User: The target is the probable transcription termination protein NusA from Methanomicrobiales.

Target sequence: MERTIGFKERRYIEELRILTRATALDCIIDERFERVVYVIRQGDMGLAIGKKGENIRRLQNVLGKKVEMVEYADDIRQFISNMFKPAEVTGIEDAEKAGTVNIVVRQKGDLGVAIGKGGATIEKARLLLRRYHGLEIVDVRQEEKPVGQQ

Starting minibinder: DDDDEEEFLENVLSYIRERRGDRRAVRIALRIFLQWFADDDDDDDAADLSRIARLVGSDEIGELSDDDIDELIDLMQRRLERRRRRRRR

Folding the sequences together gives this model.
Amino acid sequence: MERTIGFKERRYIEELRILTRATALDCIIDERFERVVYVIRQGDMGLAIGKKGENIRRLQNVLGKKVEMVEYADDIRQFISNMFKPAEVTGIEDAEKAGTVNIVVRQKGDLGVAIGKGGATIEKARLLLRRYHGLEIVDVRQEEKPVGQQ
Amino acid sequence: DDDDEEEFLENVLSYIRERRGDRRAVRIALRIFLQWFADDDDDDDAADLSRIARLVGSDEIGELSDDDIDELIDLMQRRLERRRRRRRR
């Protein structure tokens, strides 16, 4: 049993459904970053965000907290890519120890974006990857470029 | 890009400051920091970068002391300030 959803988190999932008609599969209250992270059912991101972001803004007002949304994907590579947007993830590599991985990003500029302010992005990804796949991120690497590129 | 480097340094530094009690997070931040400057031929900081590389090269997560982290924060802050001066007019 790798995932449990507490009473408060279930209330937040219901608020999202009421306000947006989208379905969240999961909700994490991340107090260190004063945010609520929803994992949104694949295909429901448009409903969850709303036209010009109106739904996510309403939800933030109701909850009194920042709201982040990550679209769920069965494919682990796609799910990781969704966690790190707008950084461009190109892959995931096994690291030296079992159960540890490196995240590969396309461009040098993606390295800072992958961290996020105060580590908000990388810590969201560490939390979700641990929760959904039992994997620990130990590095973020820039993809090696072919000779003569740029 | 100059703006990209300042933002990068701010994010790395803030990550280390916020997560210093998590040595794995600090090691991740240091590895990313070294990658940013791996292709940079600017050698003003060569000794500092070598010291960071030695700390990161250890597999012993518990070996990074609070004093080591304080020194690394100071080093990164000074580098950020130099970039701000070079990029501002």

All structures and effects on binding here are a model's predictions, presumably reasonable but not measured.

The first round is D22->E/R31->W/D59->L. Binder D22 forms a salt bridge with target R126, R31 hydrogen-bonds to the V138 backbone, and D59 lies near the like-charged E96. What happens?

Advisor: The variant is far inferior by the score. It has no reliable predicted pose, so contacts cannot show which replacement is responsible.

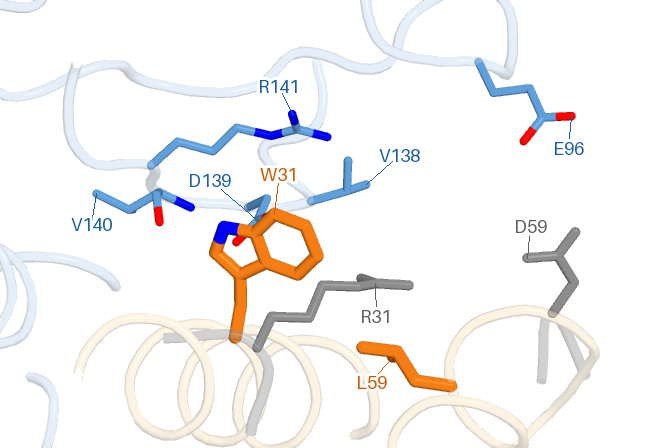
R31->W/D59->L overlaid on the earlier pose near target E96, V138 and D139, with old side chains gray, new ones orange and target residues blue. These views use one predicted model apiece and draw its polar contacts as dashes; the discussion ignores those that don't recur across predictions.

User: Back on the starting design, what about F8->E/R24->E/I32->S? Binder F8 rests against target L111 and G112, R24 pairs with E136, and I32 meets L111, I115 and V140.

Advisor: By the score, this is far inferior. Binder E8 lies against target G109, G112 and V113, while E24 and S32 only graze the target. Losing nonpolar contact and a salt bridge together probably outweighs a new bridge from binder R31 to target D139.

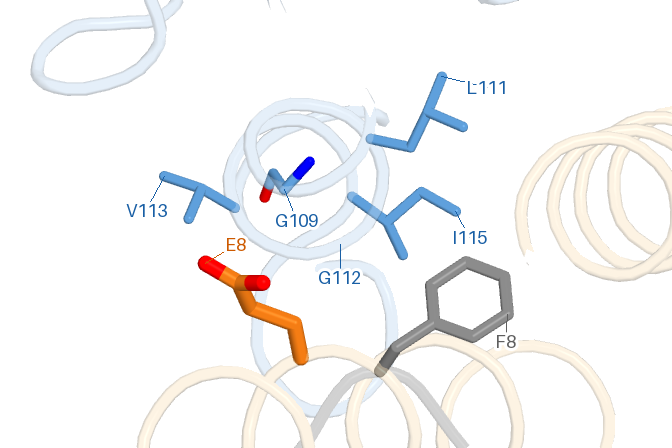
F8->E beside target G109, L111, G112 and V113.

User: And Y15->N/I32->F? Binder Y15, in helix 1, contacts target I115, G118, G119 and I122 and hydrogen-bonds to E123; I32 reaches I115 from helix 2.

Advisor: That pair is far inferior by the score, with no dependable pose. Asparagine may be too small to replace the ring, or phenylalanine too bulky for its site.

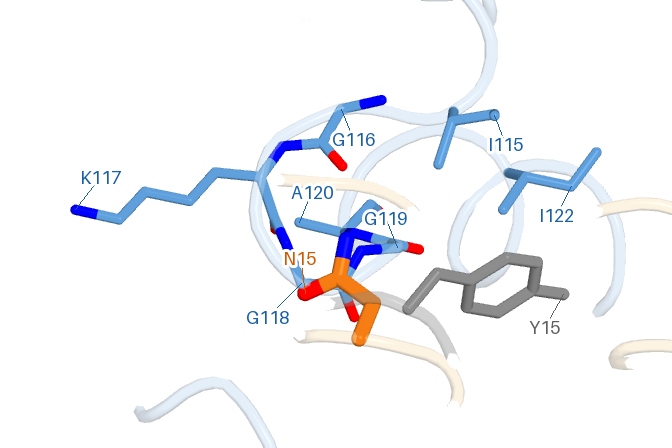
Y15->N overlaid on the earlier pose near target I115, G118 and I122.

User: How does V12->T/I32->V fare? Binder V12 only brushes target I115, part of the nonpolar patch under I32.

Advisor: It comes out about level, so the start remains the running best. Binder V32 still meets target L111, I115 and V140, and T12 stays marginal. Isoleucine's extra carbon seems dispensable.

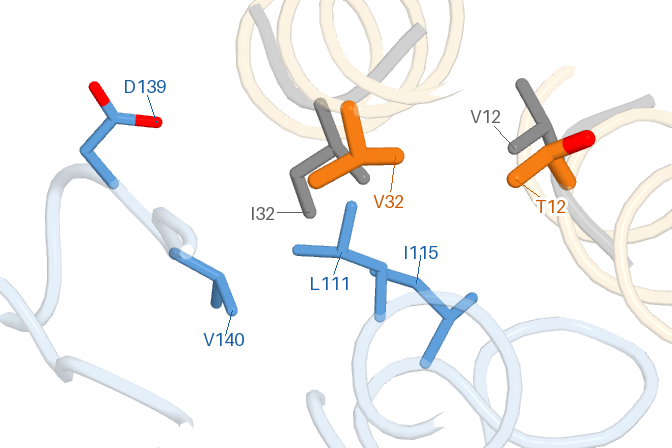
V12->T/I32->V with target L111, I115 and V140.

User: Next is Y15->H/R31->M/W36->Y. Binder Y15 and R31 hydrogen-bond to target E123 and V138 respectively, and W36 covers K108, G109 and L111.

Advisor: The result is far inferior by the score, and its placement is uncertain. Histidine may lack tyrosine's reach, though the other replacements could contribute.

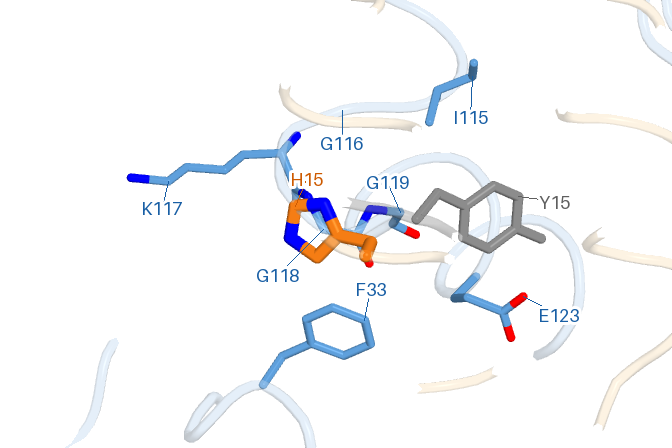
Y15->H overlaid on the earlier pose near target I115, G118 and E123.

User: What of I28->M/R31->K, in helix 2? Binder I28 leans on target R126 and V138, while R31 touches D139 besides bonding to V138.

Advisor: The score is essentially unchanged. Binder M28 spreads across target I122, I137, V138 and D139, and K31 keeps D139 but loses the backbone bond. Methionine's wider contact may offset that loss and the loss of binder R24's salt bridge.

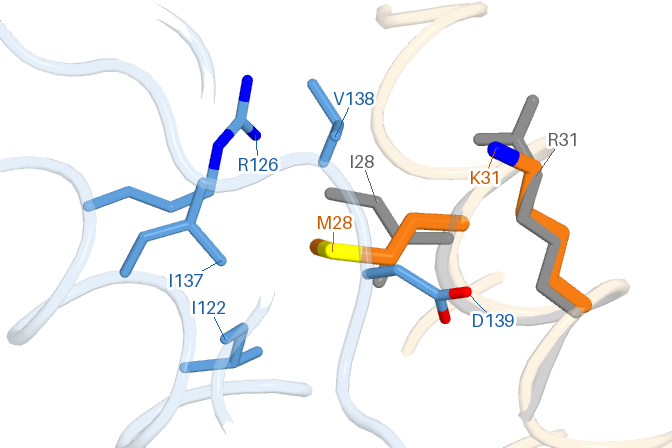
I28->M/R31->K beside target I122, V138 and D139.

User: Consider E18->D/R19->Q/W36->Q. Binder E18 skims target G118, loop residue R19 sits against E123 and the like-charged R32, and W36 covers K108, G109 and L111.

Advisor: This roughly ties with the running best. Binder D18 has no lasting contact, Q19 hydrogen-bonds to target R32, and Q36 touches only K108. Relief of charge repulsion may balance the lost ring contacts.

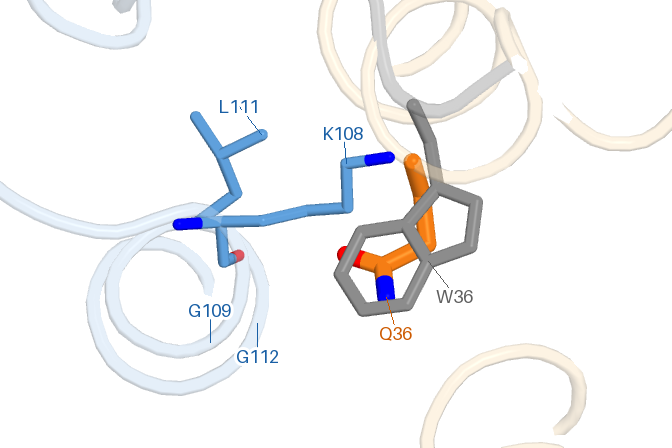
W36->Q beside target K108, G109 and L111.

User: What does F33->Y/A38->E do? Both binder residues are in helix 2, and neither consistently touches the target.

Advisor: It is superior by the score and becomes the running best. Neither new side chain makes steady target contact. Binder D59 is no longer near target E96, but the contacts do not clearly explain the gain.

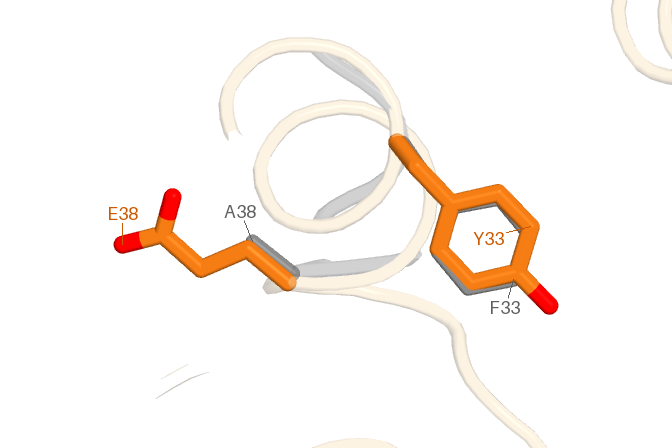
F33->Y/A38->E, with no target residue close enough to draw.

User: With those carried forward, how about R24->G/W36->L? Binder R24 now rests on target V138, and W36 still covers K108, G109 and L111.

Advisor: By the score, it is inferior. Binder G24 just grazes target R126, while L36 keeps a backbone hydrogen bond to K108 but lies only against L111. Reduced contact at both sites is a possible cause.

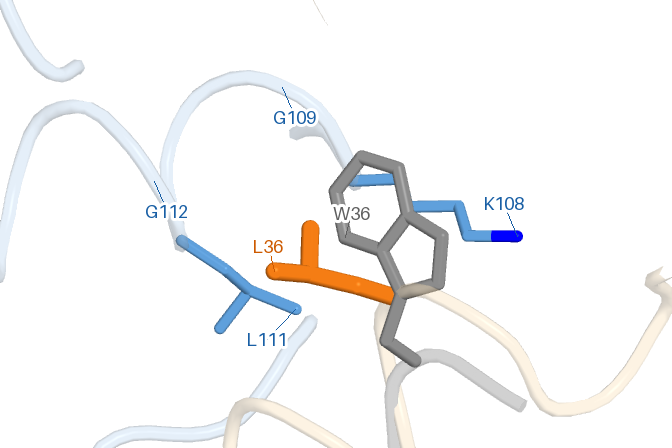
W36->L near target K108, G109 and L111.

User: And N11->T/Y15->R/Q35->Y? Binder N11 hydrogen-bonds to the target backbone at G112, Q35 does so at V140 and Q142, and Y15 lies over G118 and G119.

Advisor: This round is far inferior by the score and yields no trustworthy pose. Removing two amides suited to backbone bonding along with the ring at position 15 may cost too much, but their effects cannot be separated.

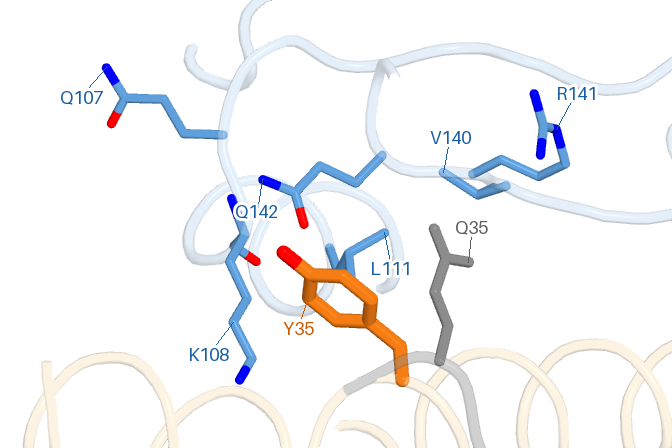
Q35->Y overlaid on the earlier pose near target V140, R141 and Q142.

User: What about N11->D/Y15->H? Both binder residues touch target I115, and they hydrogen-bond to G112 and E123 respectively.

Advisor: The design proves far inferior by the score, again without a settled pose. Aspartate cannot donate a hydrogen bond as asparagine does, and histidine may fill tyrosine's site poorly.

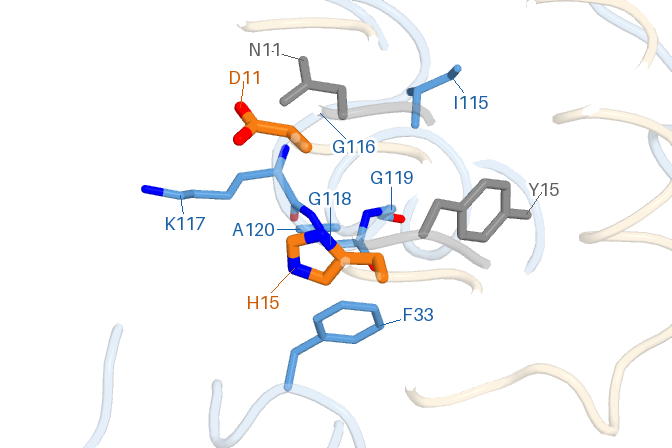
N11->D/Y15->H overlaid on the earlier pose near target I115, G116 and G118.

User: Now take D4->N/I28->Q/D59->N. Binder D4 brushes target G109, I28 leans on R126 and V138, and D59 has no steady partner.

Advisor: It is inferior by the score. Binder N4 settles against target G109, and Q28 touches I122 and hydrogen-bonds to R126 and the backbone of I137 and V138. However, binder D22 loses its salt bridge to R126. The new bonds may not repay that loss and the cost of stripping water from glutamine.

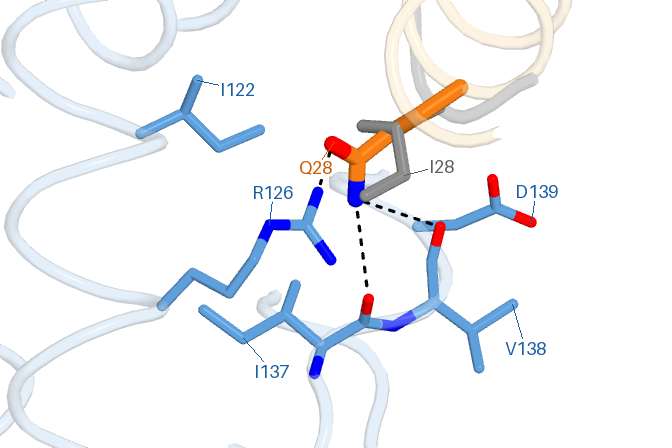
I28->Q among target I122, R126, I137 and V138.

User: How does R24->G/I32->T/R86->Y compare? Binder R24 touches target V138, I32 meets L111, I115 and V140, and R86, in helix 4, has no steady contact.

Advisor: This one is superior by the score, and all three replacements join the running best. Binder G24 grazes target R126, T32 lightly touches I115, D139 and V140, and Y86 makes no lasting contact. These sparser contacts do not explain the gain, and no single replacement can be credited.

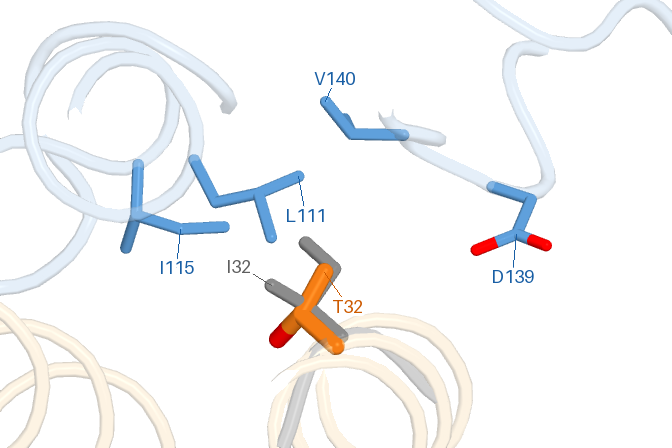
I32->T near target L111, I115, D139 and V140.

User: From there, what about F8->S/W36->L/D44->A? Binder F8 and W36 both lay rings against target L111, while loop residue D44 has no regular partner.

Advisor: The score stays about the same, and the running best stands. Binder S8 skims target G109 and G112, and L36 retains L111. Neither ring appears essential here, so any cost of W36->L may depend on the surrounding sequence.

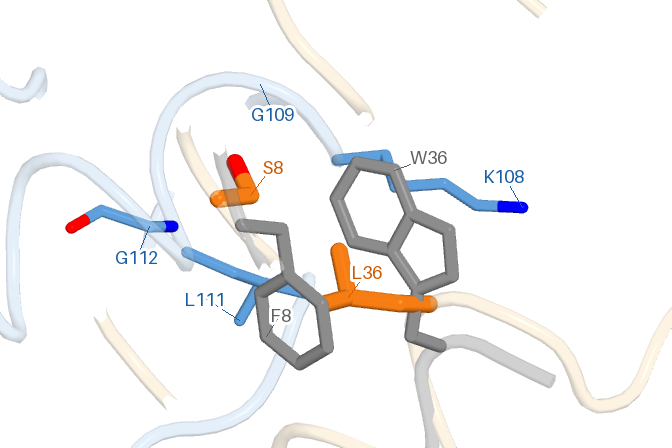
F8->S/W36->L beside target G109, L111 and G112.

User: And E18->K/R19->M? Binder E18 hardly reaches target G118, and R19 is near the positive R32.

Advisor: It is on a par with the running best and is not kept. Binder K18 hydrogen-bonds to the backbone of target R32 and contacts F33 and G118, while M19 rests on E123. These contacts may be too exposed to add much.

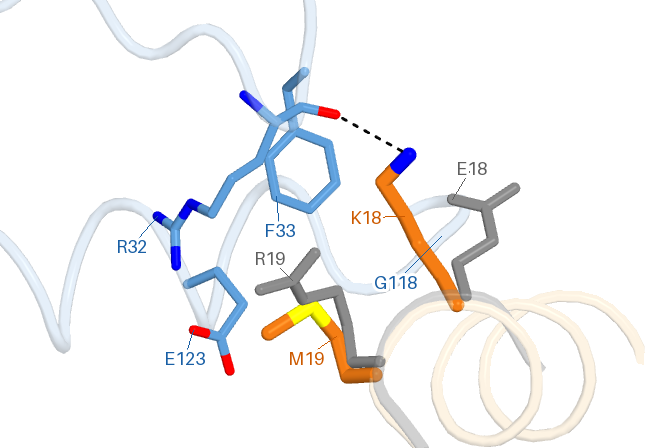
E18->K/R19->M with target R32, F33, G118 and E123.

User: What happens with E18->K/G21->K? Binder E18 again starts out skimming target G118, and loop residue G21 has no steady contact.

Advisor: Little changes by the score. Binder K18 makes the same contacts with target R32, F33 and G118, and K21 finds no stable partner, which again suggests that this area offers little gain.

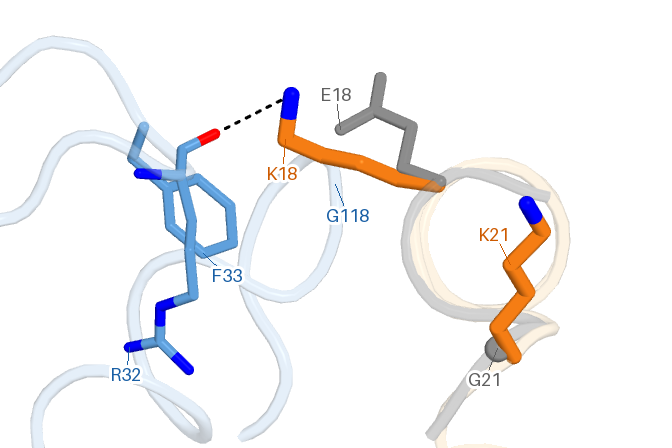
E18->K/G21->K near target R32, F33 and G118.

User: Which design is best overall, and what does this target want?

Advisor: The best carries R24->G/I32->T/F33->Y/A38->E/R86->Y. It is superior to the start by the score and has a confidently predicted interface.

Its sequence: DDDDEEEFLENVLSYIRERRGDRGAVRIALRTYLQWFEDDDDDDDAADLSRIARLVGSDEIGELSDDDIDELIDLMQRRLERRRRYRRR

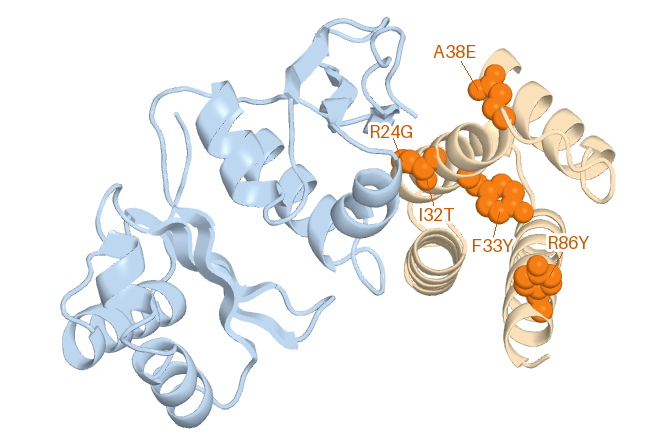
The whole final complex, with the target pale blue, the binder pale orange and side chains that differ from the start as orange spheres.

The predictions favor tyrosine at binder position 15, lying across target I115, G118, G119 and I122 and bonding to E123. Every variant replacing it loses a reliable pose, though each has other replacements too. The modelled interface also uses polar side chains to grip the target's backbone: binder N11 at G112, S14 at G118, and Q35 at V140 and Q142. A nonpolar residue at binder position 28, isoleucine or methionine, suits target I122 and V138, while binder D22 pairs with R126.

Binder position 32 accepts the beta-branched isoleucine, valine or threonine, whereas serine and phenylalanine appear only in far inferior designs. Positions 8, 18, 19 and 36 are more forgiving, and 31 tolerates lysine. The predictions argue against disturbing Y15 and the backbone-bonding amides, and against assuming that more hydrogen bonds make a better design.